Engineer: The target is an archaeal adenylate cyclase: METEFEVKILDIDVEQIKNKLEEVGAKKHLERSMKRYVYDVVSTHKHTWIRLRDQGDKVTLTLKQIQHDGIDGTKETEIEVNNFEKTNLLLNKLGFLPKAYQENKRISYKLGNVEIEIDFWPKIPSYLEIEAKSTEEIEKTVKLLGFDMNQTTSIGVQKVYEKYGINIDDFKELKF

The starting design is a 64-residue minibinder: NNLFEIMKGMTKEQQIKLLKGRLAFFQAIMDIMEADPGKYTKEGFELVDEQIQFLKREIAKLEQ

Structure prediction before any mutation:
Amino acid sequence: METEFEVKILDIDVEQIKNKLEEVGAKKHLERSMKRYVYDVVSTHKHTWIRLRDQGDKVTLTLKQIQHDGIDGTKETEIEVNNFEKTNLLLNKLGFLPKAYQENKRISYKLGNVEIEIDFWPKIPSYLEIEAKSTEEIEKTVKLLGFDMNQTTSIGVQKVYEKYGINIDDFKELKF
Amino acid sequence: NNLFEIMKGMTKEQQIKLLKGRLAFFQAIMDIMEADPGKYTKEGFELVDEQIQFLKREIAKLEQ
């Protein structure tokens, strides 16, 4: 997988952005309501967990492990499974009980090689994500959509919640 | 949510059955990955193998 660059633009007007994306020729690629369970897995010395995710068009099971404190210190592997509810029941019978349930929604557009997403998460305003293979493409797209680079951030969703005074770790359920 | 905390209230036989169930689960994941190895990374194989080896060791301790 090639290196990708990503920025977020917070506090967007969803209908205004949809109109702008269509105006500039971005094509709606996907619209998904997503949900997931997260389960702790005992390992020797490293934090390991399972994520079971229904992303609308498929259900995936991901095993993740933090190797060290660095950003790229996470190993993972992901397989597809047939059924979200039945896989959760299997995991429960194996003694994996969910520590978290979360929902989000995403609308994805493509503009050339640039991926543009409108993200909806419970309890916070919607935000825009822009992903590209170069910073030049990011800057061009940000400007094309009517924003300045000083309106962008690279923080993850947990830090986005924190900007609104919310610690997502306080919630066993994060749903609409 | 610690595996050992979960097992604390179980008999030795129940603990072995749980661990073997988990071992079969991760072995099935490994089998899926090995059927299409170009789809997965070396790091992914290592991660699943680590779980398999951990569970084998814990089962061996209990079966002594």

How does it sit?

Analyst: Every structure and binding effect here is computed, not measured. The binder's second helix lays Phe25 and Phe26 on a hydrophobic patch that includes target Leu61, Leu63, Leu94 and Phe96. Its third helix crosses the strands carrying target Gln65 and Lys75, and its first meets target Val42.

Engineer: Call the best design so far the template. Binder Asn1 grazes target Asp40, Leu97 and Lys99. Does Asn1 to Phe tighten binding?

Analyst: No, predicted binding is about as tight. The ring rests on target Leu97, but this terminal contact seems to add little. The template stands.

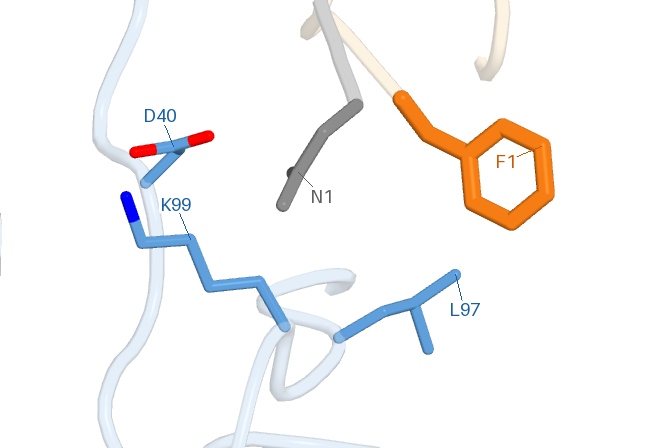
Asn1 to Phe near target Asp40, Leu97 and Lys99, with the old side chain gray, the new orange and target residues blue. Here and below, any dashes link polar atoms that lie close in one sampled model; the description keeps to bonds found in a majority of the models.

Engineer: Binder Phe26 packs against target Leu63 and Phe96, and binder Tyr40 against target Ile79. Does combining Phe26 to Tyr with Tyr40 to Phe hurt?

Analyst: Yes, badly, by the prediction, and no reliable pose emerges. Burying a hydroxyl at position 26 could be costly, but either change may be responsible.

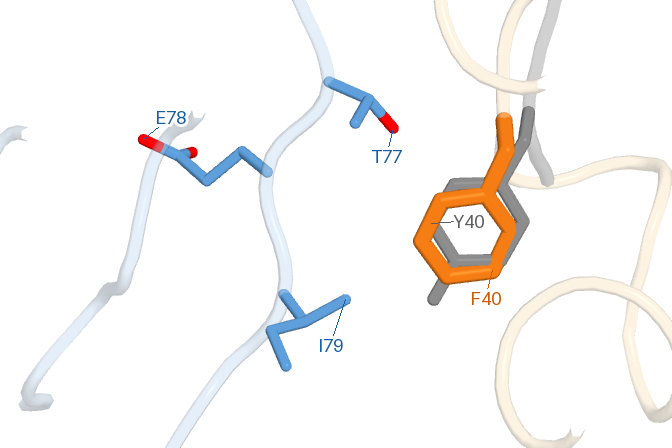
Tyr40 to Phe beside target Thr77, Glu78 and Ile79.

Engineer: Binder Leu3 lies against target Val42. Does Leu3 to Glu enhance binding?

Analyst: Yes, it is predicted to, and this mutant becomes the template. Glu3 touches target Val41 and Val42 and hydrogen-bonds to the Val42 backbone. It probably suits this loop by pairing some packing with a polar anchor.

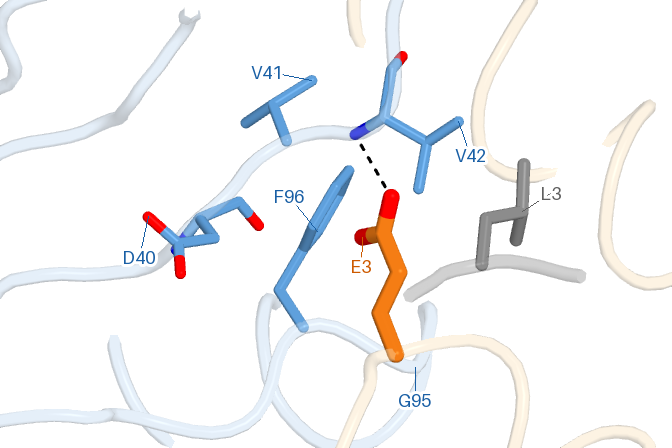
Leu3 to Glu near target Val41, Val42 and Phe96.

Engineer: Binder Val48 brushes target Leu63 and Thr77, while binder Gln51 skims target Val41, Val42, Ser43, Thr48 and Leu63. How would Val48 to Ile with Gln51 to Val fare?

Analyst: Likely worse than the template. Ile48 packs against target Leu63 and Thr77, and Val51 against target Ser43, but binder Arg22 loses its hydrogen bond to the target's Gly95 backbone. The added packing may shift the binder.

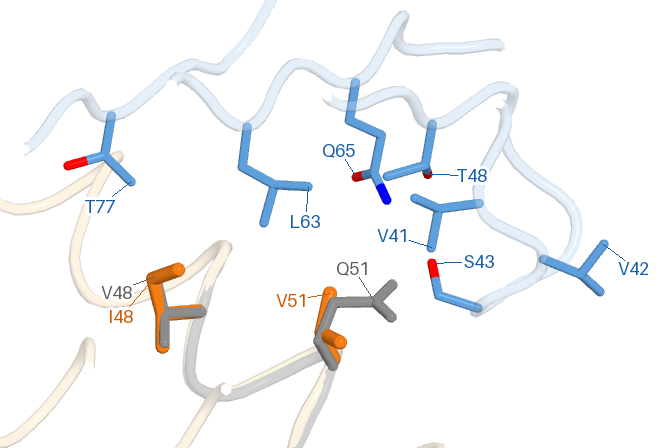
Val48 to Ile and Gln51 to Val near target Ser43, Leu63 and Thr77.

Engineer: Binder Glu46 forms a salt bridge with target Lys75. Imagine only Glu46 to Asp. How does affinity compare?

Analyst: Predicted affinity is roughly unchanged, so Glu stays. The shorter Asp makes no lasting contact, suggesting that the bridge contributes little.

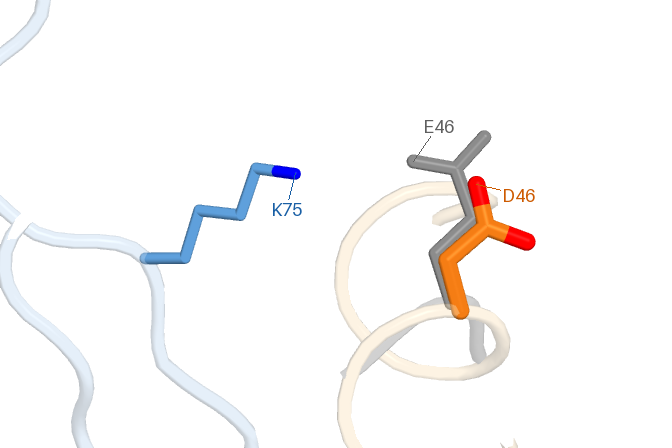
Glu46 to Asp beside target Lys75.

Engineer: Binder Leu47 nestles among target Leu63, Lys64, Gln65, Lys75 and Glu76, and binder Glu50 hydrogen-bonds to that Gln65. Would Leu47 to Tyr with Glu50 to Asp bind better or worse?

Analyst: Far worse, as modelled, with no dependable placement. Tyr may crowd the site, or Asp may fall short of its partner.

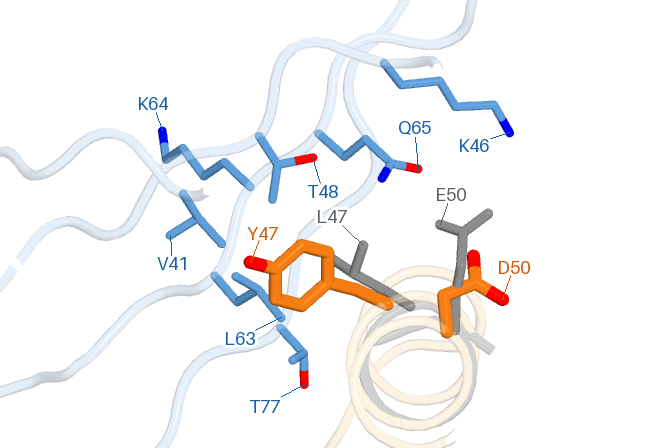
Leu47 to Tyr and Glu50 to Asp near target Thr48, Leu63 and Gln65.

Engineer: In this template, binder Asn1 has no stable target contact. Does Asn1 to Asp bind more tightly?

Analyst: No, just as tightly in the prediction. Asp finds no partner either, and Asn stays.

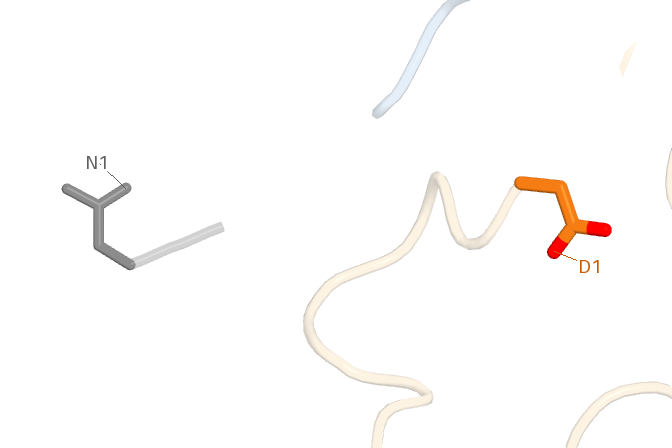
Asn1 to Asp, with no target residue close enough to draw.

Engineer: Binder Phe26 meets target Leu63 and Phe96, and binder Met33 meets target Thr77. Does Phe26 to Ser with Met33 to Val hurt?

Analyst: Yes, predicted binding falls sharply, and the pose becomes uncertain. Both side chains shrink, plausibly leaving hydrophobic surface uncovered, though their effects cannot be separated.

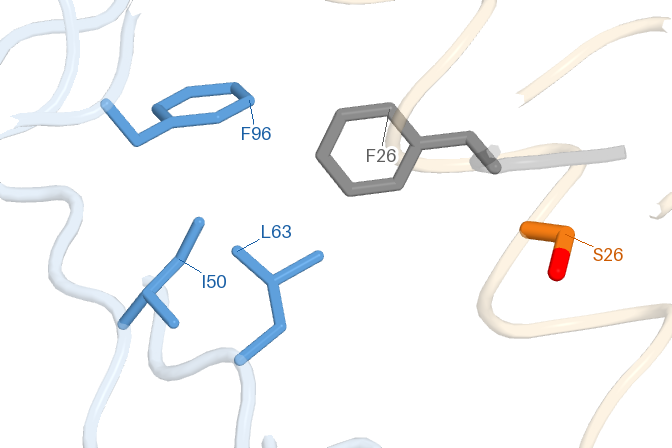
Phe26 to Ser near target Ile50, Leu63 and Phe96.

Engineer: Take binder Leu47, between target Leu63 and Lys75 and their neighbours. Does Leu47 to Ala enhance binding?

Analyst: No, it greatly reduces computed binding. Ala reaches only target Lys75. Binder Glu46 now packs against that lysine and binder Glu50 forms a salt bridge with it, but these apparently cannot make up for the emptied site.

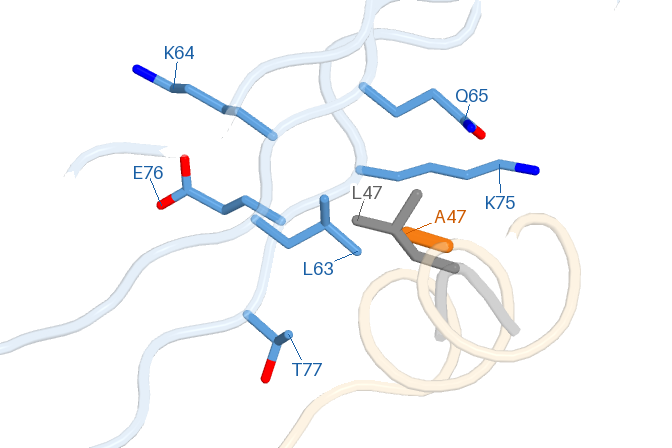
Leu47 to Ala among target Leu63, Gln65 and Lys75.

Engineer: Binder Tyr40 leans on target Ile79. How would Tyr40 to Val fare?

Analyst: Likely much worse. Val only grazes target Thr77, so this loop position seems to need the reach of a large side chain.

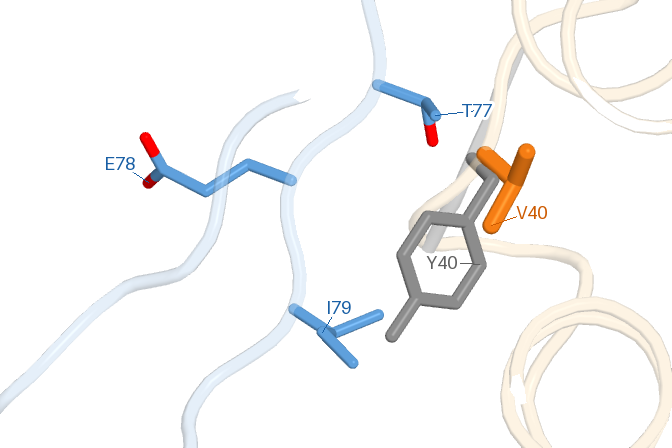
Tyr40 to Val beside target Thr77, Glu78 and Ile79.

Engineer: Binder Gly21 just meets target Leu94, and binder Glu50 bonds to target Gln65. Imagine Gly21 to Val with Glu50 to Asn. What happens to affinity?

Analyst: It is expected to be far lower. Val21 packs against target Leu94 and binder Gln51 gains a hydrogen bond to the target's Val42 backbone, but Asn50 holds nothing steadily. Binder Arg22 and Phe25 lose packing with target Leu94 and Leu90 respectively, so Val may wedge the helices apart.

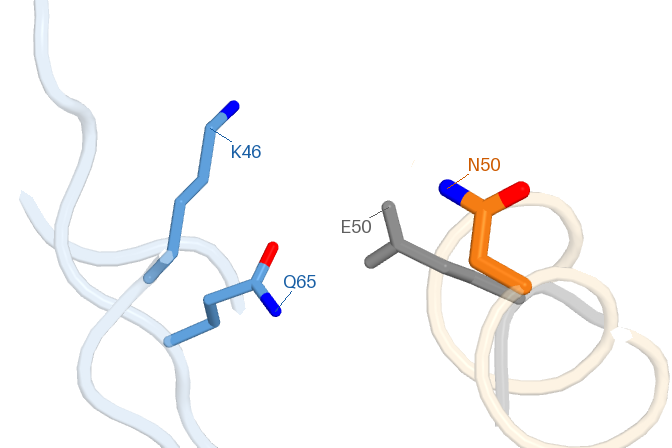
Glu50 to Asn near target Lys46 and Gln65.

Engineer: Binder Glu43 rests on target Lys75, and binder Gln51 skims the target's Val41 loop, Thr48 and Leu63. Would Glu43 to Gly with Gln51 to Leu bind better or worse?

Analyst: Better, in the prediction, and both changes enter the template. Gly43 hardly touches target Lys75 and Leu51 makes only light contacts, yet binder Glu50 gains a hydrogen bond to target Thr44. The helix may settle more favorably, but neither change can be credited alone.

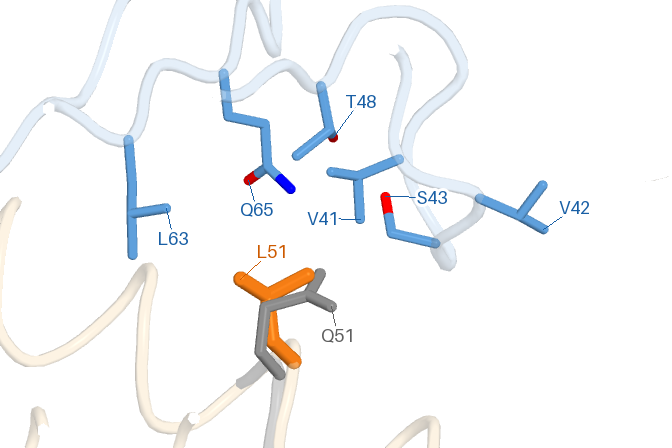
Gln51 to Leu near target Val41, Ser43, Thr48 and Leu63.

Engineer: Binder Leu47 still sits between target Leu63 and Lys75. Does Leu47 to Glu tighten binding?

Analyst: No, modelled binding is much weaker. Glu keeps some packing and hydrogen-bonds to target Thr77 and the Gln65 backbone. However, binder Glu50 loses its bonds to target Thr44 and Gln65, and binder Phe54 leaves target Val42. Burying a charge probably costs more than the new bonds repay.

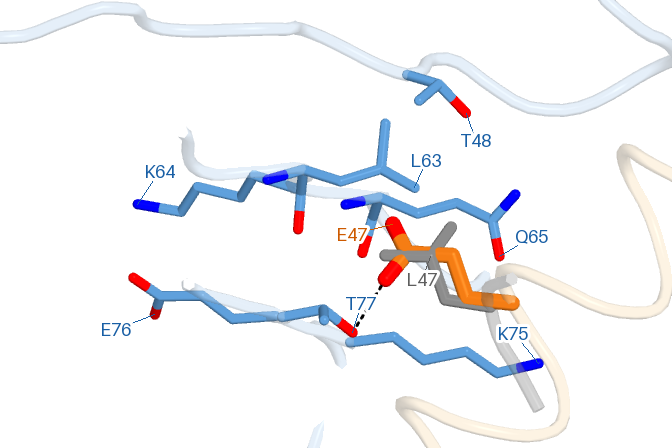
Leu47 to Glu among target Leu63, Gln65, Lys75 and Thr77.

Engineer: Binder Leu18 packs against target Leu94. Does Leu18 to Tyr hurt?

Analyst: Yes, the predicted loss is large. Tyr lies on target Gly95 instead, while binder Glu50 loses target Thr44 and binder Phe54 loses target Val42. Those distant losses suggest that the larger ring tilts the binder.

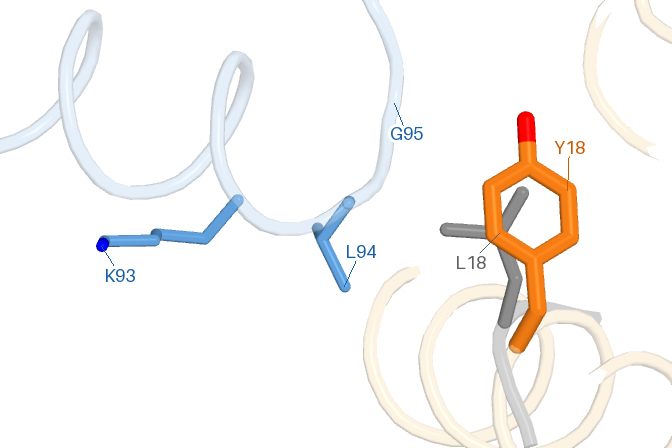
Leu18 to Tyr near target Lys93, Leu94 and Gly95.

Engineer: Returning to binder Leu47 and its site between target Leu63 and Lys75, does Leu47 to Ile enhance binding?

Analyst: No, computed binding is essentially unaltered, and Leu stays. Ile keeps every partner except target Lys64, and binder Phe54 gains target Thr44. Similar size and hydrophobicity seem sufficient.

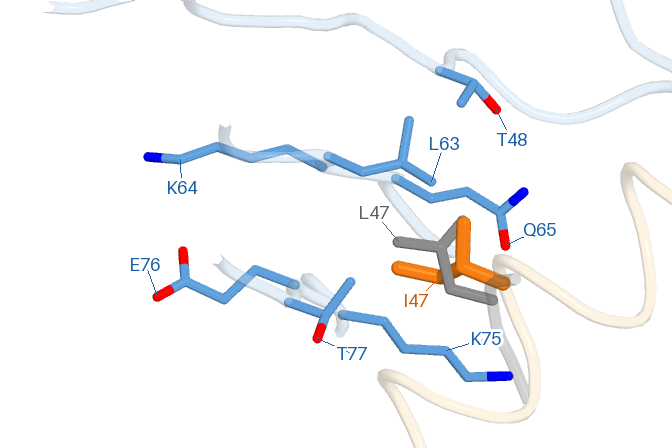
Leu47 to Ile among target Leu63, Gln65, Lys75 and Glu76.

Engineer: Binder Leu47 fills that site, and binder Phe54 covers target Val42 and Ser43. How would Leu47 to Arg with Phe54 to Leu fare?

Analyst: Likely far worse, with no trustworthy pose. A long, charged residue probably fits poorly at position 47, though losing the ring at 54 may also matter.

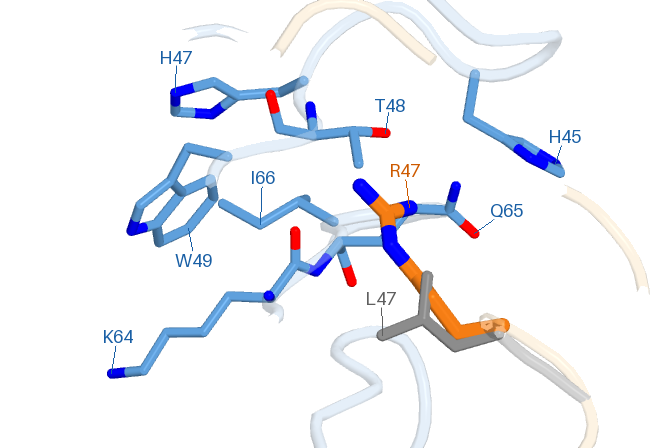
Leu47 to Arg near target Thr48, Lys64 and Gln65.

Engineer: Binder Phe25 contacts target Leu61, Leu90, Leu91 and Leu94. Imagine only Phe25 to Ser. How does affinity compare?

Analyst: Predicted affinity is far lower, and no convincing complex forms. A small polar residue presumably cannot fill this leucine-lined site.

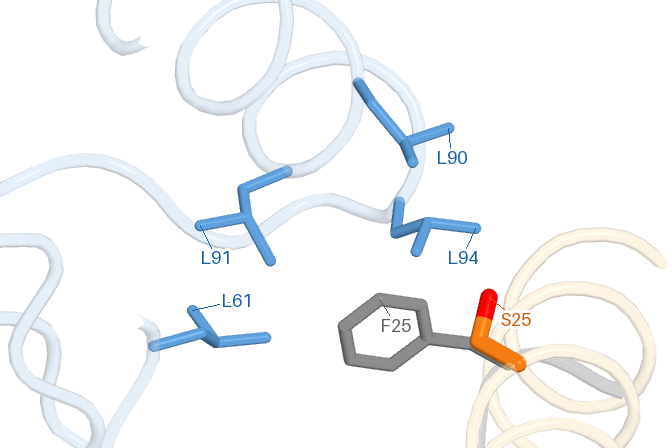
Phe25 to Ser among target Leu61, Leu90, Leu91 and Leu94.

Engineer: Binder Phe25 sits among those leucines, and binder Glu50 bonds to target Thr44 and Gln65. Would Phe25 to Tyr with Glu50 to Asp bind better or worse?

Analyst: Much worse, as computed, and the pose is unresolved. The hydroxyl may lack a partner among the leucines, or Asp may be too short.

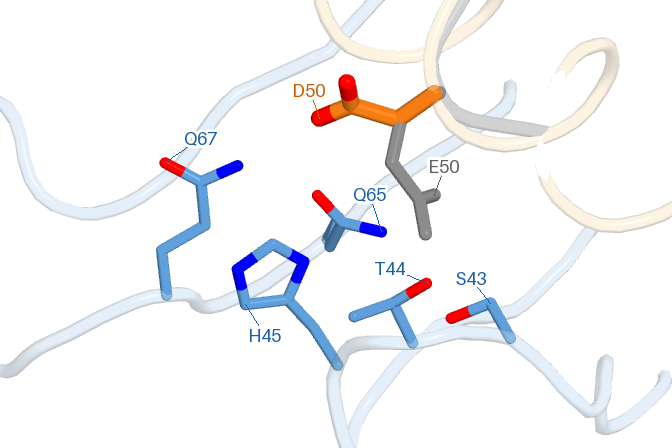
Glu50 to Asp near target Ser43, Thr44 and Gln65.

Engineer: Which design is best overall?

Analyst: The one carrying Leu3 to Glu, Glu43 to Gly and Gln51 to Leu, which has a confidently modelled interface and is predicted to bind far better than the start: NNEFEIMKGMTKEQQIKLLKGRLAFFQAIMDIMEADPGKYTKGGFELVDELIQFLKREIAKLEQ

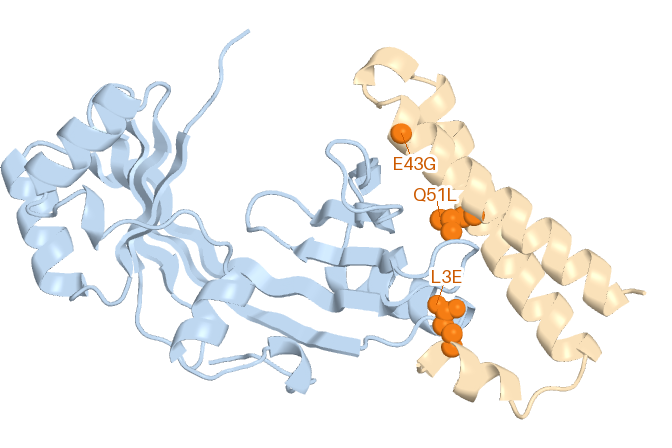
The final complex, with the target pale blue, the binder pale orange and the changed side chains as orange spheres.

Engineer: What does this target want from a binder?

Analyst: The predictions favor well-fitted hydrophobic anchors: binder Phe25 among the target's leucines, Leu18 against target Leu94, Leu or Ile at 47 beside target Leu63, and a large residue like Tyr40 on target Ile79. Around them, they favor Glu3 bonding to the target's Val42 backbone, and Gly43 together with Leu51.

Binder Phe26 on target Phe96 and Glu50 between target Thr44 and Gln65 look worth keeping, although neither is changed alone. Position 1 and the salt bridge from position 46 appear to matter little. The predictions argue against shrinking the anchors at 25, 40 or 47, putting a charge at 47, or adding a bulky ring at 18.